# Shaping a nanobody against 3-hydroxyacyl-CoA dehydrogenase

Our target, a Microbacteriaceae 3-hydroxyacyl-CoA dehydrogenase or one domain of it: MISFPAVVDILDTDQPFTEAQSILESLTLCVLEVLAGVRDLDQVARWVSEDVYHHLMQRVVLSARARQVKGERLIRPTFTIGRTVHSEPVPGVIEGVVIVHGKARTRAVALRLERLETRWRASAINVL

Our starting binder, a nanobody: EVQLVESGGGLVQAGGSLRLSCAASGSISNAQGMGWYRQAPGKQRVVVASISRRGLIWYSNSVKGRFTISRDNAKNTVYLQMNSLKPEDTAVYYCWLLDRDYEVYWGQGTQVTVSS

Co-folded model of the target and the binder:
């Protein structure tokens, strides 16, 4: 079972200068759990743009349908963060890729974060 | 548990219009989102439109400007108005609902066939 108090604390904290790598990795894990059906979309809603929110909602619906068609049950995933690379192409924007190793496969998650007052908000998330 | 029943599908000529309805067995006013996806033979499922609880709407590029999603909370129904239909819109259309507890429901689907 993955413990998420530290991940949730990072996303819920008013600490604007948490390392970019920590923010990227925490949000990535939360999003992957949302897509796996084991975390409510609402828990990430304040950290993503309206467009990202809609795309995640759509992915949740399609993933739930795919599990139903295959007769699969919800399984809490285990993930290992492999590598995170990031850059700041302009002030207030972070672009990053987080490599995540799951049990069956490795995935890349591309994120674009934009500064919003005292926190970061994802304006793009692509699970590759 | 919410049951969703789609209606309004059928055979229509290219350039024509159809209005799909999705009636829910219970209140939709607190649903986090509702929408439509479609699946053409041999193709992956594609979400075509969604509407959030607060009325934020999204369309896929393939239907933007031709399709309109709306909801009527008093009738517990979501609609998809499909105009300027093309043969590539031929698919089974499924309504879906993400409820306030983030459980997902979907209907049995309604066939839309657009002849050239």
């Amino acid at each position: 079972m993955i413990s998420f108090p530290a991940v949730v604390d990072i996303l819920d904290t008013d600490q604007p200068f948490t390392e970019a790598q920590s923010i990227l990795e925490s949000l990535t894990l939360c999003v992957l759990e949302v897509l796996a059906g084991v975390r409510d979309l609402d828990q990430v809603a304040r950290w993503v743009s309206e467009d990202v929110y809609h795309h995640l909602m759509q992915r949740v619906v399609l993933s739930a349908r795919a599990r139903q068609v295959k007769g699969e049950r919800l399984i809490r995933p285990t993930f290992t963060i492999g590598r995170t690379v990031h850059s700041e192409p302009v002030p207030g924007v972070i672009e990053g890729v987080v490599i995540v190793h799951g049990k069956a496969r490795t995935r890349a998650v591309a994120l674009r974060l934009e500064r919003l007052e005292t926190r970061w908000r994802a304006s793009a998330i692509n699970v590759l | 548990e919410v049951q969703l029943v789609e209606s309004g599908g059928g055979l229509v000529q290219a350039g024509g219009s159809l209005r799909l309805s999705c009636a829910a067995s219970g209140s939709i006013s607190n649903a986090q989102g509702m929408g439509w996806y479609r699946q053409a033979p041999g193709k992956q499922r594609v979400v075509v439109a969604s509407i959030s609880r607060r009325g934020l709407i999204w369309y896929s590029n393939s239907v933007k400007g031709r399709f309109t999603i709306s909801r009527d909370n008093a009738k517990n129904t979501v609609y998809l108005q499909m105009n300027s239909l093309k043969p590539e819109d031929t698919a089974v259309y499924y309504c879906w609902l993400l409820d306030r507890d983030y459980e997902v429901y979907w209907g049995q689907g309604t066939q839309v066939t657009v002849s050239s």

The target site ran from a loop bearing R39 and D40 into a helical surface: acidic D42 and E50, then Y53, H54 and Q58, hydrophobic M57, V60, V61, L62 and A64, and finally R65 and Q68. Numbering is sequential along each chain, without an antibody scheme, and residues are the binder's unless labelled as the target's. Every structure and outcome here was computed, and none was confirmed by experiment.

## Q32L+S50A+I51A

Versus the running best, our starting design, this mutant was predicted to bind far more weakly. S50 in CDR2 had hydrogen-bonded to target H54 and Q58, which alanine's side chain cannot do, while Q32 and I51 had only grazed the target. No reliable pose emerged to separate the three effects.

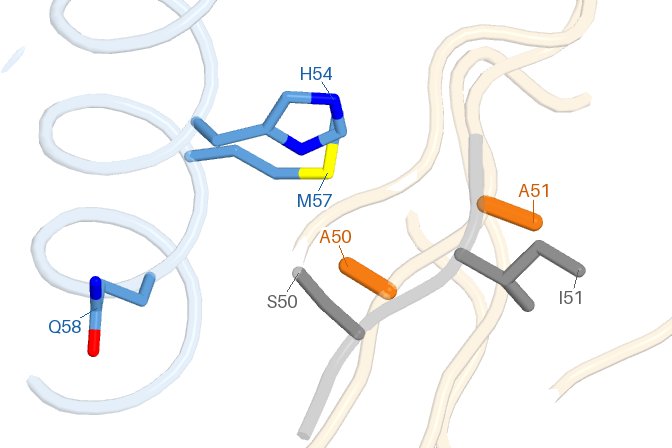
S50A and I51A near target H54, M57 and Q58, with old side chains gray, new ones orange and target residues blue. Here and below, any dashes link polar atoms that lie close in one sampled model; a bond that most other predictions lack is treated as absent in the text.

## S50I+W58Y+L98P

When we introduced these substitutions, we saw far looser predicted binding. They removed the hydroxyl at 50, shrank the ring lying against target H54 and Q58, and put backbone-constraining proline where CDR3 met target M57. The complex could not be modelled with confidence, leaving the cause open.

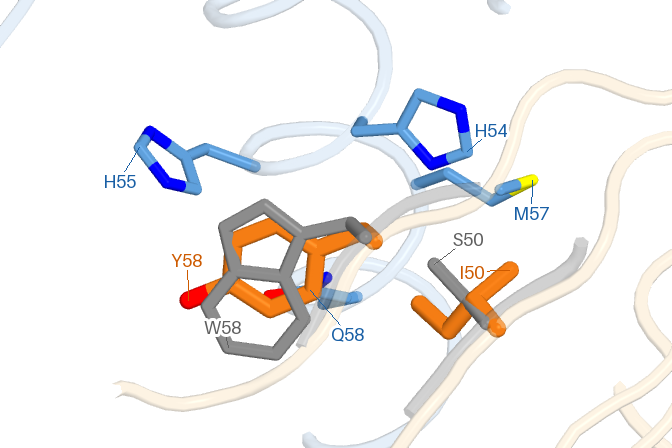
W58Y and S50I, overlaid on the earlier pose, near target H54, H55, M57 and Q58.

## L56S+I57T+Y102N

Once these were in the sequence, predicted affinity was far higher, making this the running best. L56 had rested against target E50 and H54; serine hydrogen-bonded to both and kept the backbone bond to H54. In CDR3, Y102 had covered target D40, L41 and D42, whereas asparagine touched D40 and bonded to the target's R39 backbone. Position 57 stayed peripheral, and Q32 gained bonds to target D42 and Y53. Smaller polar groups plausibly suited this polar surface, though no substitution could be credited alone.

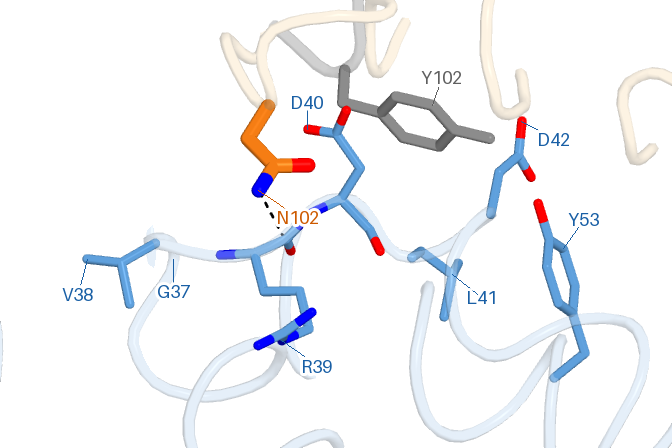
Y102N beside target R39, D40, L41 and D42.

## N102G

On a quick pass, N102G seemed binding-neutral in the prediction and was not kept. Glycine gave up the bond to the target's R39 backbone and only brushed target D40, suggesting that asparagine's contacts mattered little.

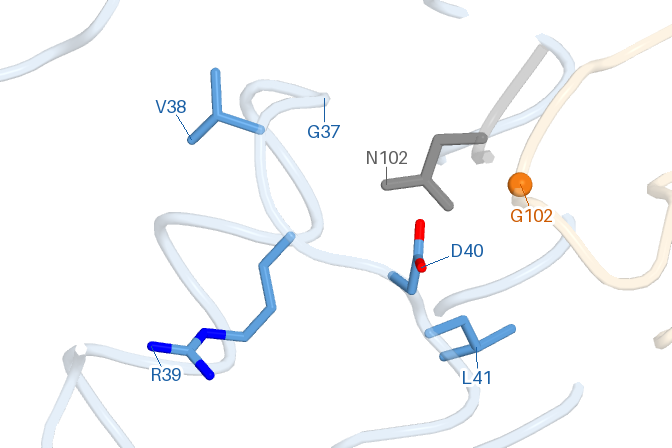
N102G beside the target stretch from G37 to L41.

## S50A

Versus the running best, S50A was predicted to be the weaker binder. Alanine lost the hydrogen bond to target H54, and S56 stopped packing against target E50. That small hydroxyl apparently helped seat CDR2 on the helix.

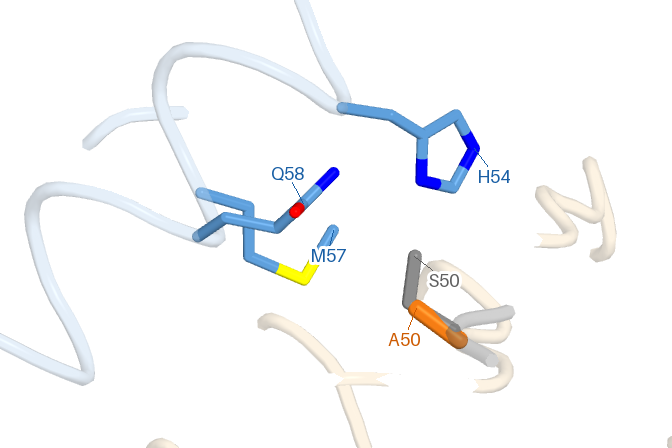
S50A near target H54, M57 and Q58.

## G33V

With G33V introduced, modelled binding was far looser. This CDR1 glycine had just skimmed target M57, and the mutant had no dependable pose. Branched valine may have crowded the interface or strained the loop.

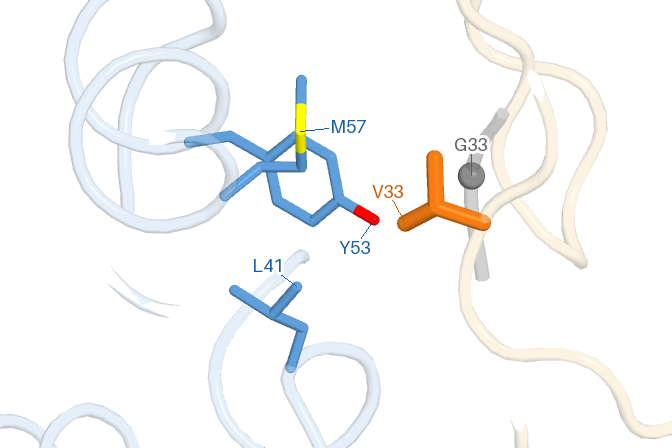
G33V near target L41, Y53 and M57.

## W58H

Once W58H was in place, predicted affinity was about unchanged, so tryptophan stayed. The smaller ring still met target H54 but no longer Q58, and contacts elsewhere shifted both ways. Tryptophan's full breadth seemed dispensable.

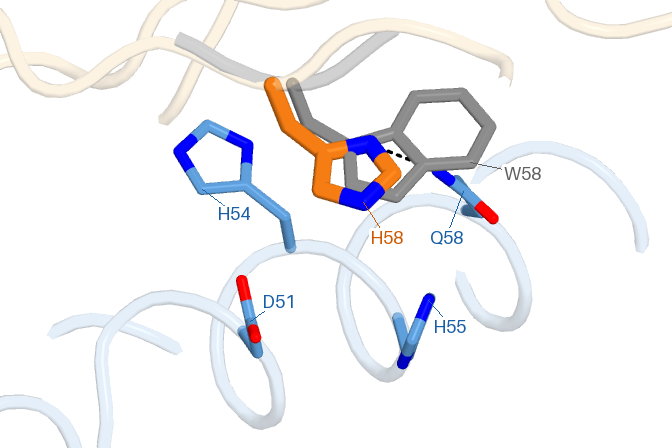
W58H near target H54 and Q58.

## R100K

At a glance, R100K looked neutral for predicted binding and was left behind. Both side chains in this CDR3 position were positive, and both made only glancing contact with target D40.

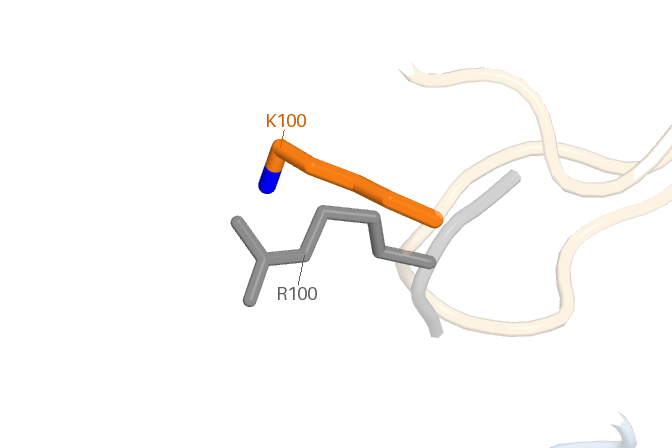
R100K, with no target residue close enough to be drawn.

## I51L+S52T+V104I

Against the running best, this mutant was expected to bind more weakly. Position 51 remained marginal, T52 added target H54 to serine's contact with Y53, and I104 met target V61 and A64 as valine had. Among other shifts, R45, S56 and W106 lost packing against target R65, E50 and Q68, respectively. Extra bulk may have nudged the binder, but no single cause stood out.

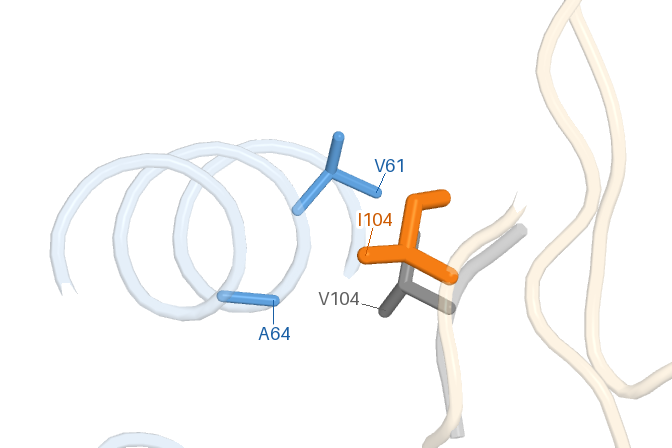
V104I against target V61 and A64.

## R53F

Introducing R53F gave steady predicted binding, and arginine was retained. This CDR2 position traded a salt bridge with target D42 for packing on target A45 and Y53, perhaps an even exchange.

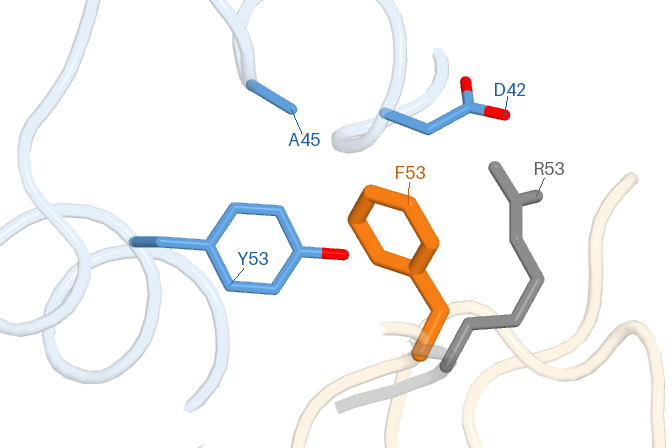
R53F near target D42, A45 and Y53.

## S56T

With S56T in the sequence, computed affinity stayed about level, so serine remained. Threonine also carries a hydroxyl, and it reproduced the hydrogen bonds to target E50 and H54.

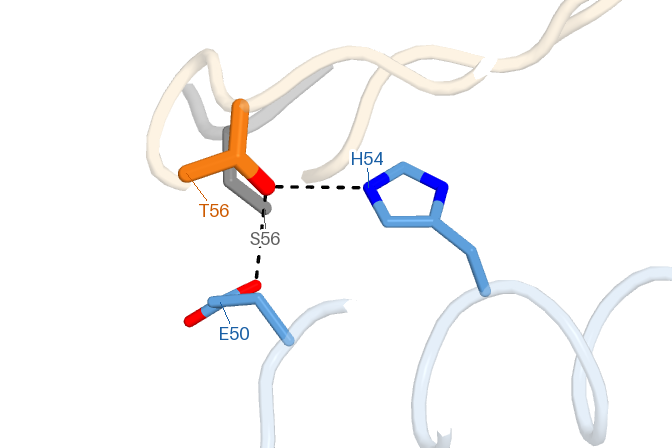
S56T beside target E50 and H54.

## S56L+N102F+V104S

The quick read on this mutant was a large loss of predicted binding. It removed the hydroxyl bonded to target E50 and H54, put a ring back near target D40, and placed polar serine against hydrophobic target V61 and A64. Each was a plausible liability, but no trustworthy pose was available to distinguish them.

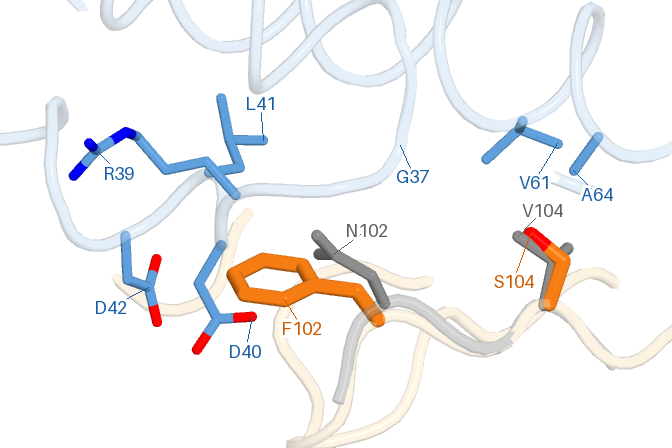
N102F and V104S, overlaid on the earlier pose, near target D40, V61 and A64.

## W58Y

Versus the running best, W58Y was predicted to bind about equally well and was not adopted. Tyrosine covered target H54 and Q58 as tryptophan had, with mixed gains and losses elsewhere. This hinted that the earlier S50I+W58Y+L98P mutant had suffered from its other substitutions.

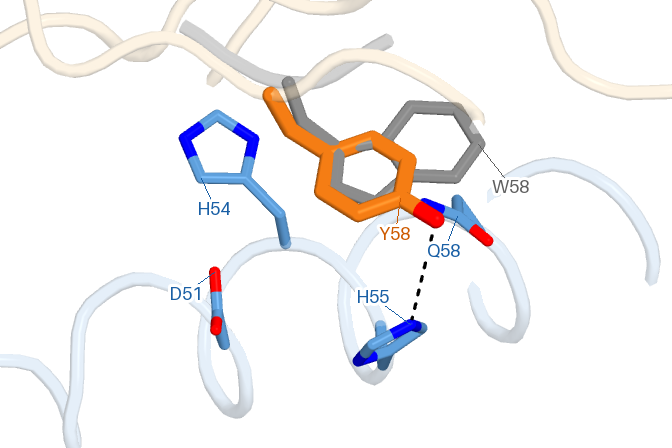
W58Y near target H54 and Q58.

## T57N

When we introduced T57N, modelled binding held steady, and threonine stayed. Neither polar side chain did more than graze target H54 from CDR2.

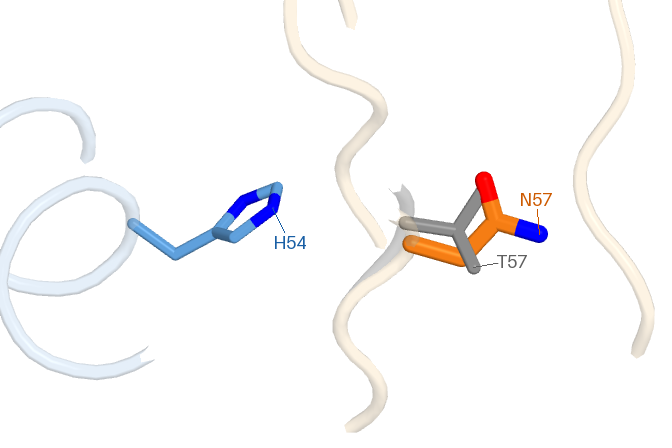
T57N near target H54.

## L98Y

Once L98Y was in, predicted affinity was higher, and the mutant became the running best. Leucine had packed against target V60; tyrosine reached target L41 and M57 as well. Its broad ring probably filled this hydrophobic patch more completely. Meanwhile, N102 moved its hydrogen bond from the target's R39 backbone to D40.

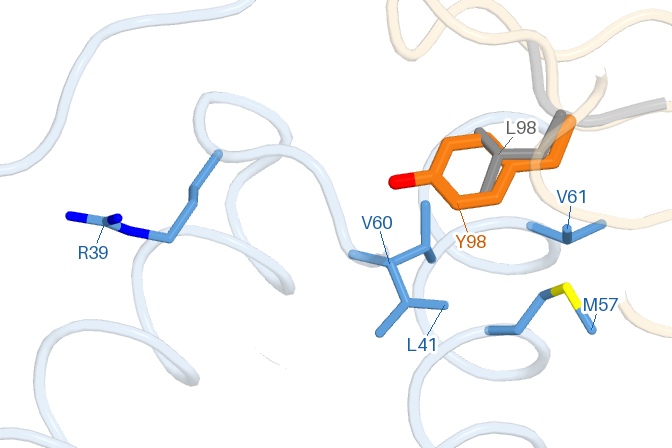
L98Y among target L41, M57, V60 and V61.

## S50A+R54K+S56D

In brief, this combination seemed to hurt predicted binding severely. A50 lost the bond to target H54, and K54 did not sustain arginine's salt bridge with target E50. D56 gave up serine's hydrogen bonds and set a negative charge beside that same glutamate. Repulsion likely compounded the cost already seen with S50A alone.

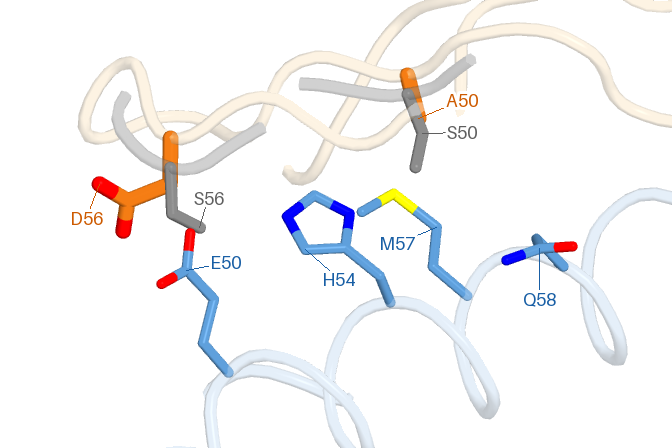
S56D and S50A near target E50, H54 and Q58.

## S52K

Compared with the running best, S52K was computed to be the weaker binder. Serine had packed against target Y53; lysine added contact with target H54 and a salt bridge to target E50. However, Q32 lost its backbone bond to target Y53, and S56 its packing on target E50. The long side chain may have disturbed its neighbours more than its charge repaid.

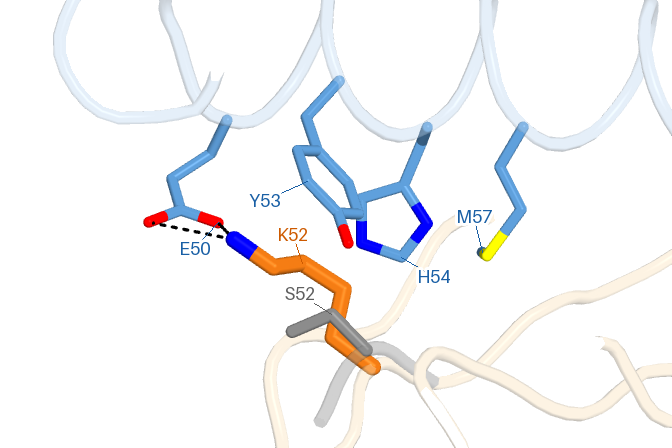
S52K near target E50, Y53 and H54.

## Q32K

When we introduced Q32K, we saw tighter predicted binding and carried it forward. Glutamine had hydrogen-bonded to the backbone of target L41 and D42. Lysine instead formed salt bridges with target D40 and D42, packed against L41 and D42, and kept the backbone bond to target Y53. S52 also gained a bond to target E50, while N102 lost its bond to target D40. A positive charge in CDR1 appeared to complement this acidic corner.

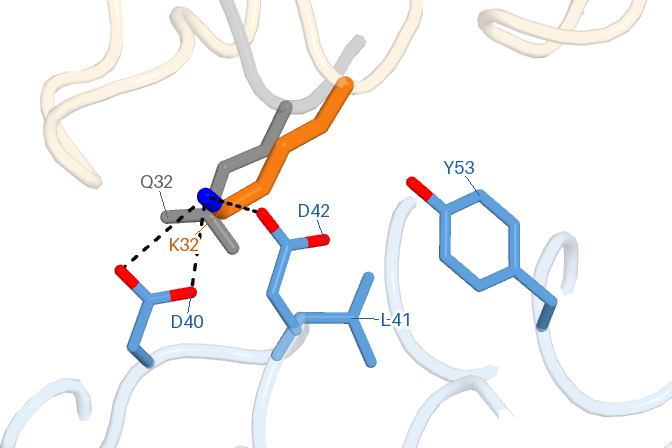
Q32K near target D40, L41, D42 and Y53.

## The design and its interface

The best design overall carried Q32K+L56S+I57T+L98Y+Y102N: EVQLVESGGGLVQAGGSLRLSCAASGSISNAKGMGWYRQAPGKQRVVVASISRRGSTWYSNSVKGRFTISRDNAKNTVYLQMNSLKPEDTAVYYCWLYDRDNEVYWGQGTQVTVSS

It was predicted to bind far better than the starting design, with a confidently modelled interface.

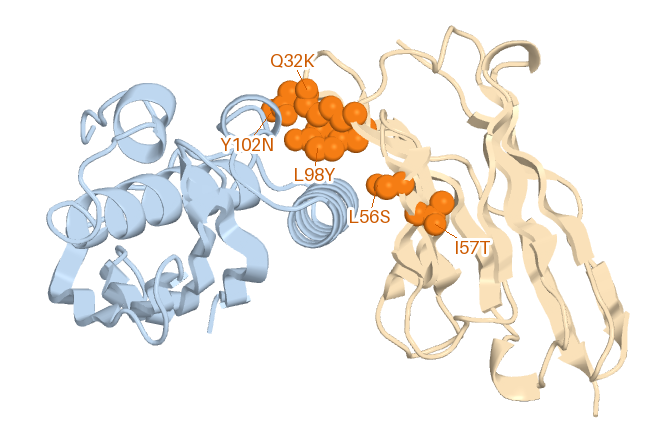
The final complex, with the target pale blue, the binder pale orange and side chains that differ from the start as orange spheres.

## What this target wants

The predictions favored a positive side chain at binder position 32, between target D40 and D42, and a broad aromatic at 98, across target L41, M57 and V60. Around target E50 and H54, they favored small hydroxyl groups: serine at 50, serine or threonine at 56, and the original serine at 52.

W96 and V104 supplied hydrophobic packing around target V61, while framework Y37, R45, V47 and W106 covered the stretch from target Q58 to Q68. None was varied alone, so their roles rested on modelled contacts. Position 58 accepted each aromatic tried alone, 102 accepted asparagine or glycine, and 53, 57 and 100 tolerated the single substitutions tested.

The predictions argued against replacing glycine 33 with valine, removing the hydroxyl at 50, or putting lysine at 52, even for a new salt bridge. From combined substitutions only, they also cautioned against an acid beside target E50, proline at 98 and a polar residue at 104.